The target was a prophage antirepressor-like protein from Rhizobium.

Target sequence: MNFPRINTMTTEMHTGDVQRLRFVVLNGSAAYFLAKDVGSLIGLRADDDGDYRSVLEQFGISFFDAVVSDQSGPIGSHALITEQDYKRLIAEAIKRLAVA

Starting minibinder: GGRRRLRFRQRLIAADADGAPPVTVTVEIDESGERPTARVELEENEPMSPTARRTIEARLEAALAEILELPVDPRDPRYAALVQALLALALVP

Here is the predicted structure of the unmutated complex.
């Protein structure tokens, strides 16, 4: 089976902290982000199971589950969101920080 | 000095046979003047076409313009995360 391969962006901050953001490219052109990496990056709160699906629904974000892979093979099913929905989450996070 | 500086190094690791990272981006944001400014440096880890480089540079410039208009205090610890999130969009194919 040919599951989509992840691509990883890493950011090393001057503090030495490292953050990762994983995505897959489907149909050769469209990027889809792992929702847990987006949620962790922008500080969304996961539920008790470490799952971000509930908070995505509260933001009106559509997601779908897919098995993704790395060099070692499948790494499980993950919720994926579109680049447009990633942008919507960023915009919402900005609005919440600006009000605070 | 009196400037706030954020430095980000982003590395795209493609899921190809070699796994070689394509670019490293370093961003500095200076808020010491009348308007905040940003500087970006793009380092190619492997050679890229001039067209591909220009595309990434244009995307980075657009992202930096958006970052400089963020209505968020740069001293807020969550500011760096928002900057990172916006910069990542510039590197997505």
């Amino acid at each position: 089976m040919n599951f989509p391969r992840i691509n990883t962006m890493t950011t090393e901050m001057h503090t030495g902290d490292v953050q990762r953001l994983r995505f897959v490219v489907l149909n050769g052109s469209a990027a889809y982000f792992l929702a847990k990496d987006v949620g962790s990056l922008i500080g969304l709160r996961a539920d008790d199971d470490g799952d971000y699906r509930s908070v995505l629904e509260q933001f009106g974000i559509s997601f779908f589950d897919a098995v993704v892979s790395d060099q070692s093979g499948p790494i499980g099913s993950h919720a994926l969101i579109t680049e447009q929905d990633y942008k919507r989450l960023i915009a919402e996070a900005i609005k919440r920080l600006a009000v605070a | 000095g009196g400037r706030r500086r954020l430095r980000f190094r982003q590395r795209l690791i493609a899921a190809d046979a070699d796994g070689a990272p394509p670019v490293t981006v370093t961003v500095e944001i200076d808020e010491s003047g009348e308007r905040p400014t940003a500087r970006v440096e793009l380092e190619e880890n492997e050679p890229m076409s001039p067209t591909a480089r220009r595309t990434i540079e244009a995307r980075l410039e657009a992202a930096l313009a958006e970052i400089l208009e963020l209505p968020v205090d740069p001293r807020d610890p969550r500011y760096a995360a928002l900057v990172q999130a916006l910069l990542a969009l510039a590197l997505v194919p």

All structures here were modeled, and every binding outcome is a prediction from those models rather than a measurement.

The first mutant was p.Leu6Lys + p.Arg11Met + p.Arg78Lys. Binder Leu6 had grazed target His14, Arg11 in the first strand had paired backbones with target Thr10, and Arg78 in the second helix had rested on target Leu97. Predicted binding was essentially unchanged, so the starting design remained the current lead. The pose shifted and all three positions loosened their contacts, perhaps offset by a new salt bridge from binder Glu66 to target Lys87.

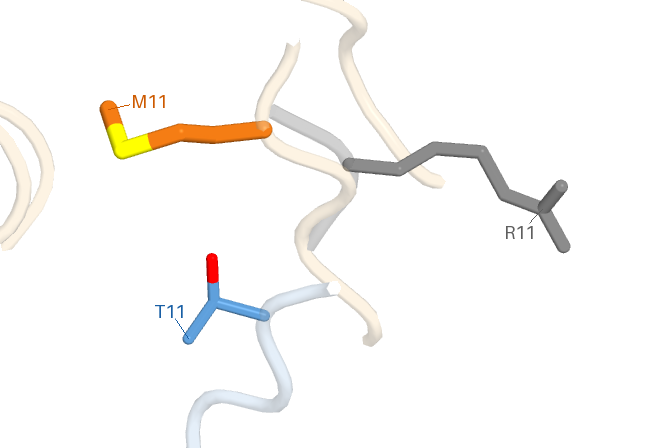
Position 11 for p.Arg11Met near target Thr11, with the old binder laid onto the new pose, the old side chain gray, the new one orange and the target blue. Each close-up shows one of several predicted models, with close polar atoms joined by dashes; only those that persist from model to model count as bonds in the text.

Next came p.Gln10Leu + p.Ala14Leu, both in the first strand. Gln10 had packed against and hydrogen-bonded to target Thr11, while Ala14 had just reached target Asn7. This mutant was predicted to bind more favorably and became the current lead. Leu10 lay against target Met9 and Thr11, and Leu14 against target Asn7. Added nonpolar surface probably outweighed the lost hydrogen bond, though neither leucine was tested alone.

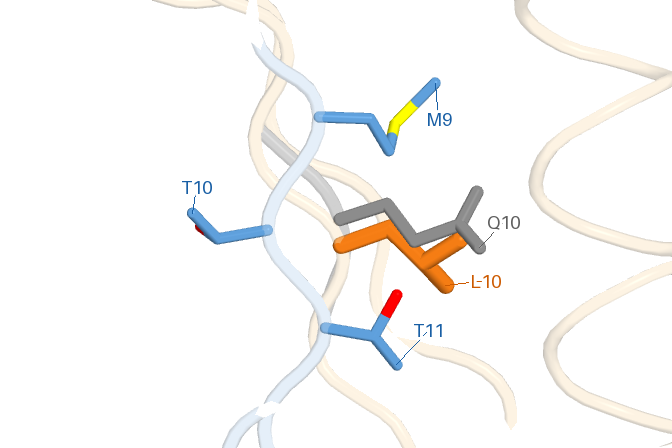
The p.Gln10Leu site with target Met9, Thr10 and Thr11.

In p.Ala15Glu + p.Asp16Pro + p.Ala81Gly, strand residue Ala15 had contacted target Arg5 and Asn7, loop residue Asp16 had no steady partner, and helix residue Ala81 had brushed target Leu41. The mutant was a better predicted binder and took over as the current lead. Glu15 paired backbones with target Thr8, and binder Arg9 replaced Arg7 opposite target His14, so the strand had slid by two residues. Pro16 and Gly81 made only light contact. The new alignment may explain the gain.

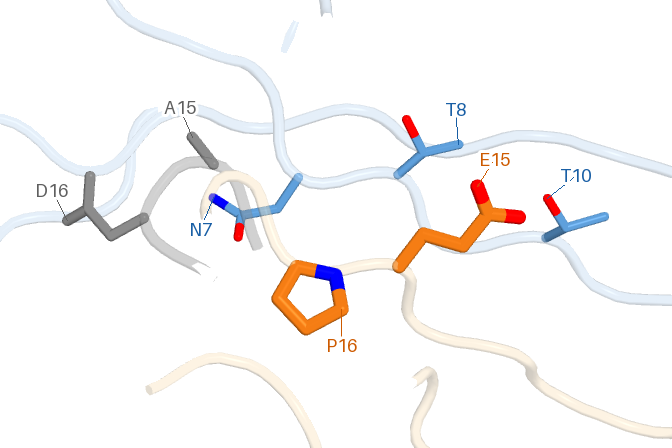
The p.Ala15Glu and p.Asp16Pro sites with target Asn7, Thr8 and Thr10, the old binder laid onto the new pose.

The mutant p.Leu12Met + p.Glu34Pro + p.Val40Ala changed a strand leucine that sat on target Met9, plus loop and third-strand residues with no steady target contact. Binding was predicted to improve, and this became the current lead. Met12 spanned target Met9 and Thr11, plausibly thanks to its longer, flexible side chain. Pro34 and Ala40 stayed off the interface but could have helped through the fold.

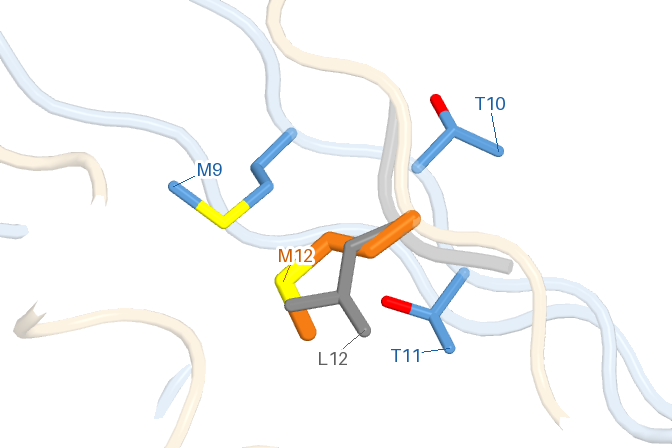
The p.Leu12Met site with target Met9, Thr10 and Thr11.

In p.Ile13Val + p.Val72Ile, Ile13 had paired backbones with target Thr10, and loop residue Val72 had packed against target Ile94 and Leu97. According to the prediction, the binder held the target no better or worse, and the current lead stayed. Both replacements kept those contacts, as might be expected of swaps between similar branched side chains.

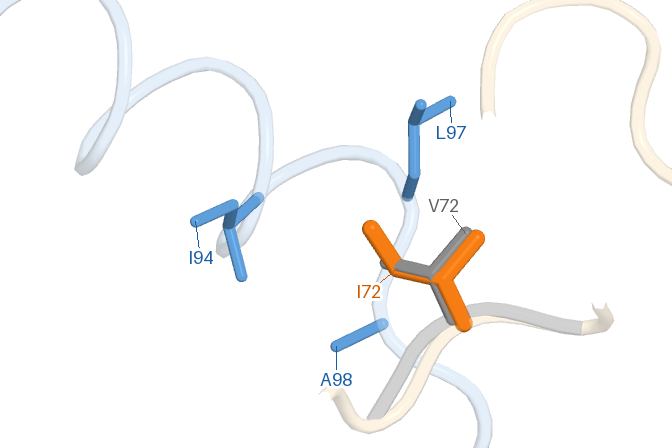
The p.Val72Ile site with target Ile94, Leu97 and Ala98.

Then came p.Glu15His + p.Ala17Trp + p.Gly81Ile. Glu15 had paired with target Thr8, loop residue Ala17 had packed against and hydrogen-bonded to target Arg5 and Asn7, and Gly81 had skimmed target Leu41 and Ile42. The changes weakened predicted binding and were dropped. His15 kept its pairing and Ile81 packed on target Ile42, but Trp17 lost the bond to target Arg5, and binder Phe8 left target Met13. The added bulk may have unsettled neighboring contacts.

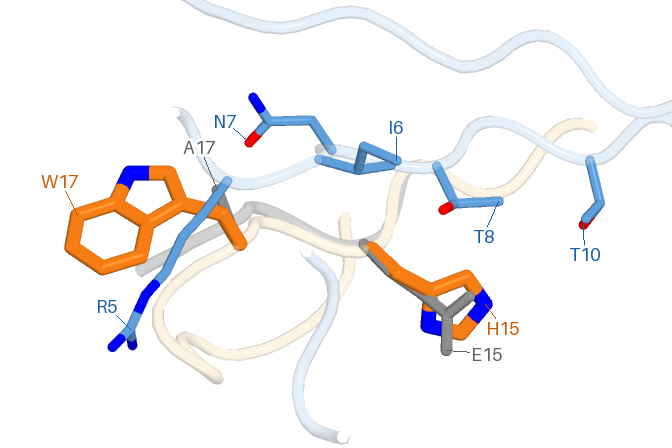
The p.Ala17Trp and p.Glu15His sites with target Arg5, Ile6, Asn7, Thr8 and Thr10.

The mutant p.Ile13Val + p.Glu44Ala altered the strand residue opposite target Thr10 and a loop residue off the interface. In the modeled complex, it was predicted to bind about as favorably as the current lead, which was kept. Val13 preserved the backbone bond, which needs no particular side chain, and Ala44 found no partner.

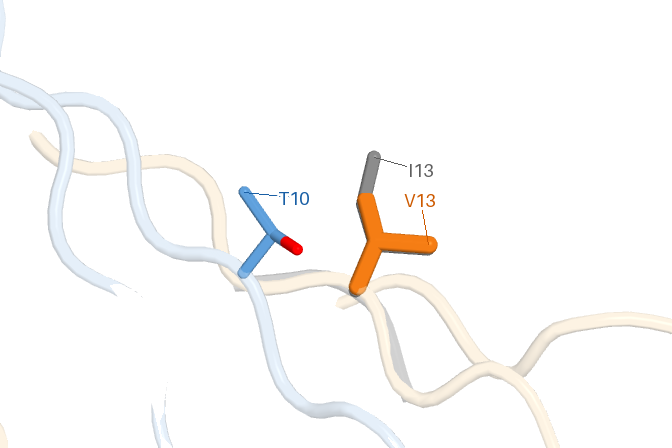
The p.Ile13Val site with target Thr10.

In p.Arg7Thr + p.Pro22Arg, strand residue Arg7 had only grazed target His14, and loop residue Pro22 had no lasting contact. The mutant was predicted to be as good a binder as the current lead and did not replace it. Thr7 and Arg22 remained just as peripheral, which likely explains the tie.

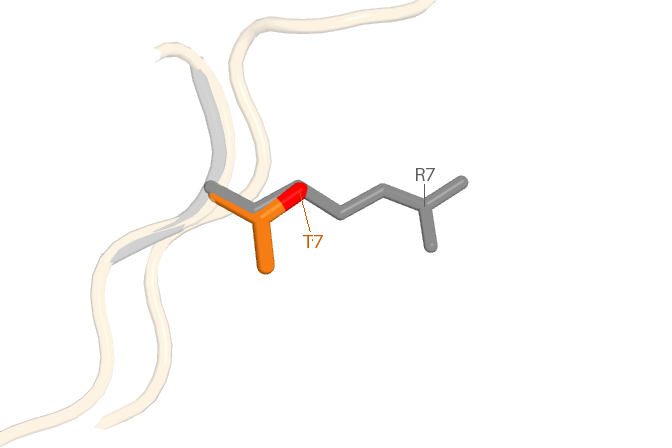
The p.Arg7Thr site, with no target residue close enough to draw.

Next was p.Ile13Val + p.Val72Ile + p.Gln84Val. Ile13 had paired with target Thr10, Val72 had met target Ile94 and Leu97, and helix residue Gln84 had touched target Thr11, Met13, Gln19 and Leu41. Binding was expected to stay about the same, leaving the current lead in place. Val13 and Ile72 behaved as before, while Val84 retained only target Thr11 and Leu41, suggesting that glutamine's longer reach was dispensable.

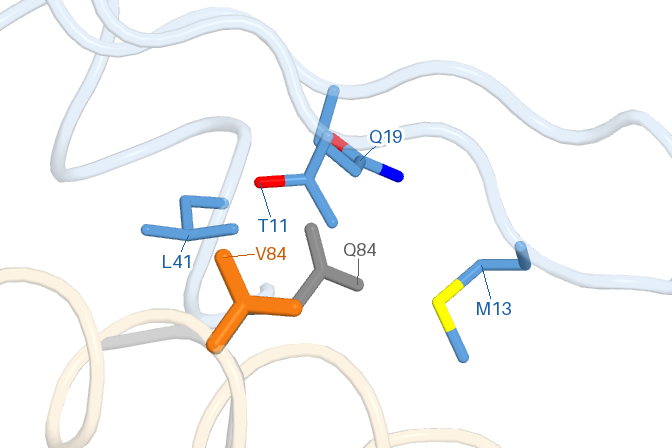
The p.Gln84Val site with target Thr11, Met13, Gln19 and Leu41.

In p.Arg9Lys + p.Met12Gly + p.Leu89Lys, Arg9 had bonded to target His14, Met12 had covered target Met9 and Thr11, and helix residue Leu89 had nestled against target Glu83, Tyr86 and Lys87. The prediction made this binder far worse at holding the target, and it was discarded. Lys9 kept its contacts, but Gly12 had no side chain to pack, and Lys89 lost target Glu83 while bringing positive charge beside target Lys87. Either could have been costly.

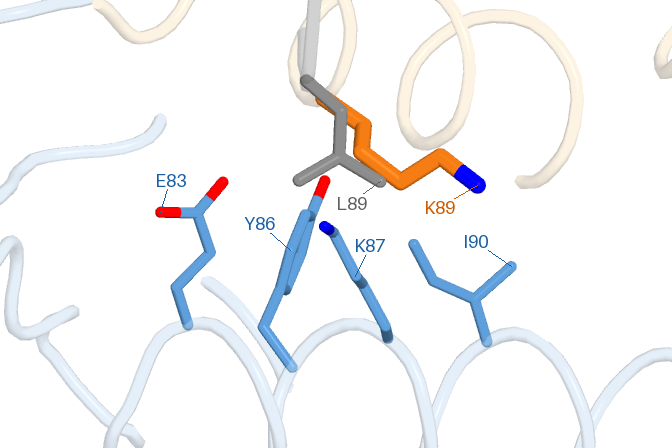
The p.Leu89Lys site with target Glu83, Tyr86, Lys87 and Ile90.

The mutant p.Leu14Gly + p.Glu15Ala + p.Gly81Ala changed residues that had packed on target Phe23, paired with target Thr8, and skimmed target Leu41 and Ile42, respectively. It sharply weakened predicted binding and was set aside. Gly14 and Ala15 only grazed target Asn7, Ala81 brushed target Leu41, and the strand slipped back to its earlier alignment. Losing leucine's packing and adding a flexible glycine may have let it slide.

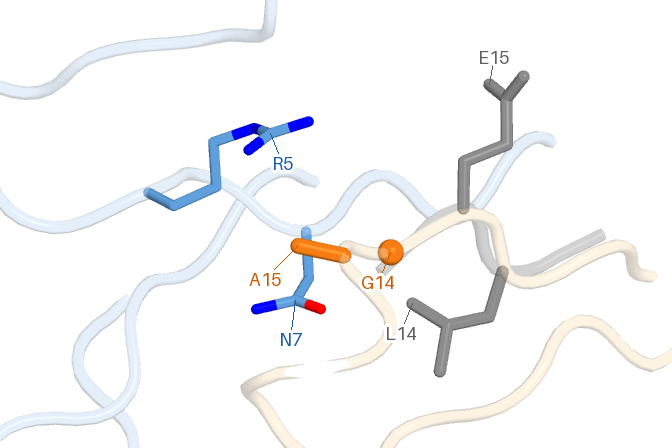
The p.Leu14Gly and p.Glu15Ala sites with target Arg5 and Asn7, the old binder laid onto the new pose.

In p.Arg11Glu + p.Gln84Tyr + p.Ala88Gln, Arg11 had paired with target Glu12, Gln84 had lain among target Thr11, Met13, Gln19 and Leu41, and helix residue Ala88 had sat on target Met9. The mutant was computed to bind much less favorably, so the current lead stood. Tyr84 and Gln88 gained hydrogen bonds to target His14 and Thr11, respectively, but Glu11 put negative charge beside target Glu12. Repulsion, crowding by the larger helix residues, or both may have outweighed the new bonds.

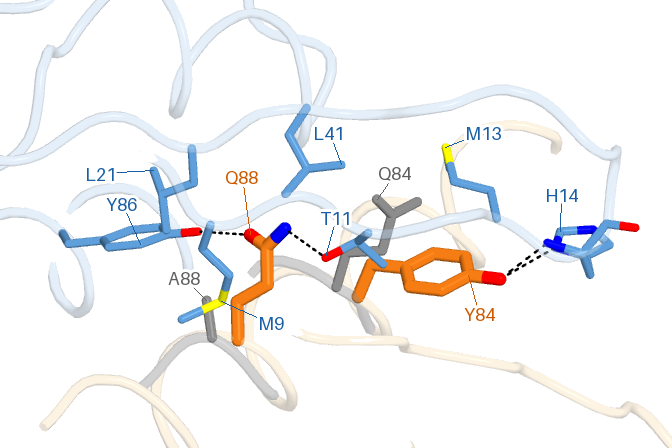
The p.Gln84Tyr and p.Ala88Gln sites with target Met9, Thr11, Met13, His14, Leu21, Leu41 and Tyr86.

Then came p.Ala17Ile + p.Leu91Pro + p.Val92Ile. Ala17 had held target Arg5 and Asn7, helix residue Leu91 had touched target Met9, and Val92 just beyond it had packed on target Phe23 and Phe33. This was a far worse predicted binder and was not kept. Ile17 lost its hydrogen bonds. Pro91 and Ile92 both met target Met9, but binder Pro93 left target Phe23, possibly because the new proline distorted the helix end.

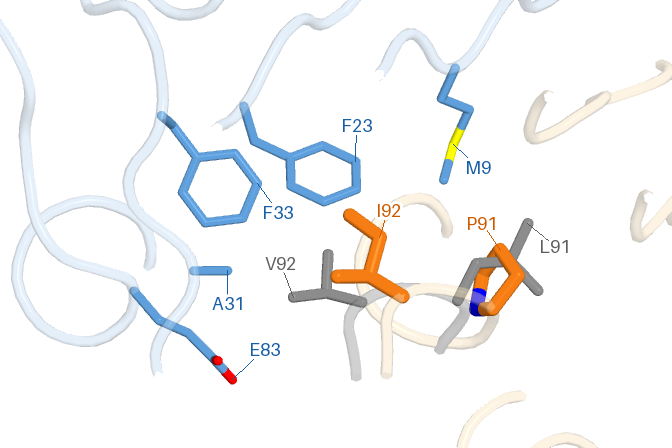
The p.Val92Ile and p.Leu91Pro sites with target Met9, Phe23, Ala31, Phe33 and Glu83.

In p.Arg7Tyr + p.Ile13Val + p.Pro71Ala, Arg7 had grazed target His14, Ile13 had paired with target Thr10, and loop residue Pro71 had packed on target Ile94 and Ala98 while bonding to target Val99. Binding was predicted to stay level, and the current lead remained. Tyr7 and Val13 mirrored their predecessors. Ala71 kept only the backbone bond, so the proline's packing seemed to matter little.

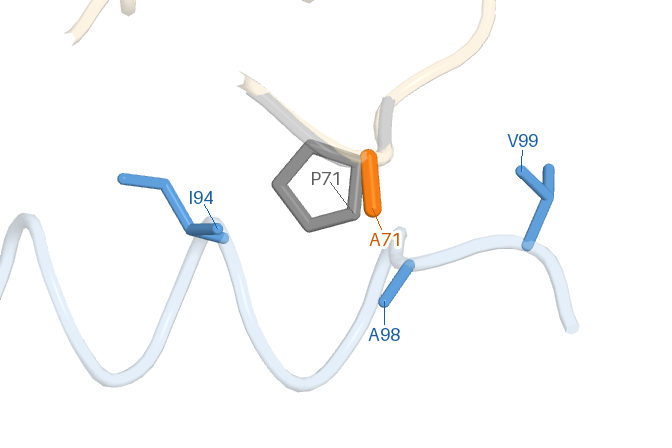
The p.Pro71Ala site with target Ile94, Ala98 and Val99.

The mutant p.Leu82Phe + p.Gln84Asn + p.Ala85Lys altered the second helix. Leu82 had touched target Ile42 and Ile94, Gln84 the patch around target Thr11, and Ala85 target Leu41, Tyr86 and Ile90. According to the prediction, it held the target much less well, and it was dropped. Phe82 moved from target Ile42 toward Ala93 and Leu97, and Asn84 reached only target Thr11. Lys85 kept alanine's partners but placed a charge among largely nonpolar residues, a likely penalty.

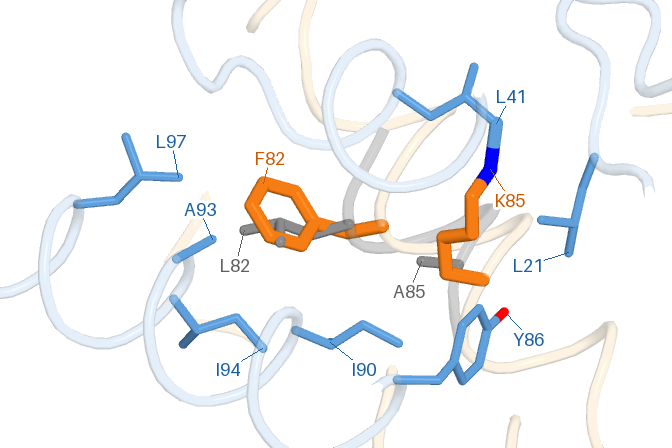
The p.Ala85Lys and p.Leu82Phe sites with target Leu21, Leu41, Tyr86, Ile90, Ala93, Ile94 and Leu97.

In p.Arg7Lys + p.Glu15Pro + p.Leu91Val, Arg7 had brushed target His14, Glu15 had paired with target Thr8, and Leu91 had rested on target Met9. The changes greatly weakened predicted binding and were not carried forward. Lys7 and Val91 kept similar contacts. Pro15 packed on target Asn7, Met9 and Phe23 but lost the pairing, probably because proline lacks a backbone NH, and binder Leu14 came off target Phe23.

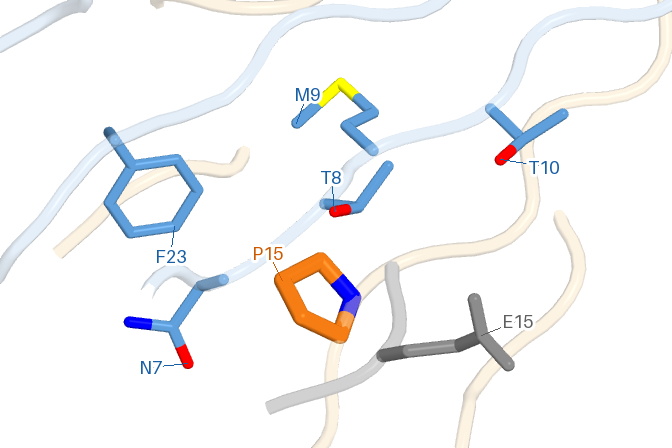
The p.Glu15Pro site with target Asn7, Thr8, Met9, Thr10 and Phe23.

Next came p.Ile13Met + p.Ala17Met + p.Leu91Glu. Ile13 had paired with target Thr10, Ala17 had bonded to target Arg5 and Asn7, and Leu91 had packed on target Met9. The mutant was predicted to bind far less favorably, and the current lead was retained. Binder Met13 paired with target Thr8 instead, Met17 lost the hydrogen bonds, and Glu91 set a charge against target Met9. Strand slippage and that poor chemical match may both have contributed.

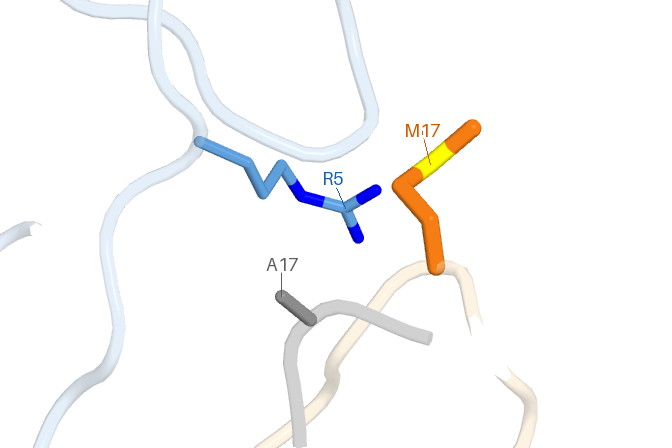
The p.Ala17Met site with target Arg5, the old binder laid onto the new pose.

The best design overall was the fourth mutant, carrying p.Gln10Leu + p.Leu12Met + p.Ala14Leu + p.Ala15Glu + p.Asp16Pro + p.Glu34Pro + p.Val40Ala + p.Ala81Gly. It was predicted to bind far better than the start, with a confidently modeled interface.

Final sequence: GGRRRLRFRLRMILEPADGAPPVTVTVEIDESGPRPTARAELEENEPMSPTARRTIEARLEAALAEILELPVDPRDPRYAGLVQALLALALVP

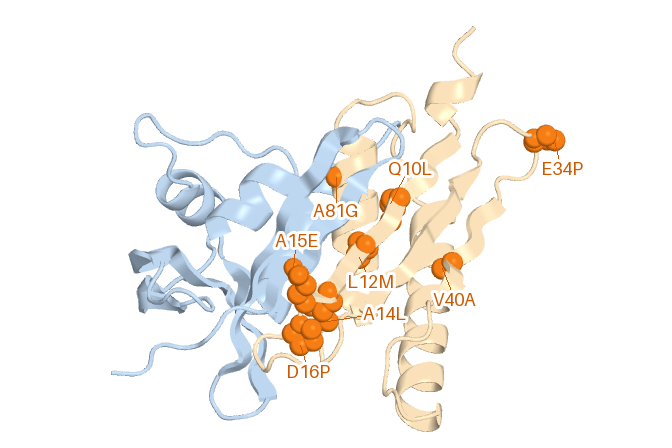
The whole final complex, with the target pale blue, the binder pale orange and side chains that differ from the start as orange spheres.

The predictions favored a binder strand whose positions 9, 11, 13 and 15 paired with target His14, Glu12, Thr10 and Thr8. Between them, sizable nonpolar side chains at 10, 12 and 14 covered target Met9, Thr11, Met13 and Phe23, and a small alanine at 17 met target Arg5 and Asn7.

On the binder's second helix and nearby loops, the models favored alanine at 85 and 88, leucine at 82, 89 and 91, and branched nonpolar residues at 72 and 92. These faced target Met9, Phe23, Phe33, Leu41, Ile42 and the helix from Glu83 to Leu97. Binder positions 7 and 71 tolerated substitution, as did 13 and 84 when given valine.

Because changes came in groups, the warnings are inferences. The predictions disfavored binders with glycine at 12 or 14, proline at 15 or 91, negative charge at 11, bulk at 17 or 88, or charged side chains at 85, 89 or 91.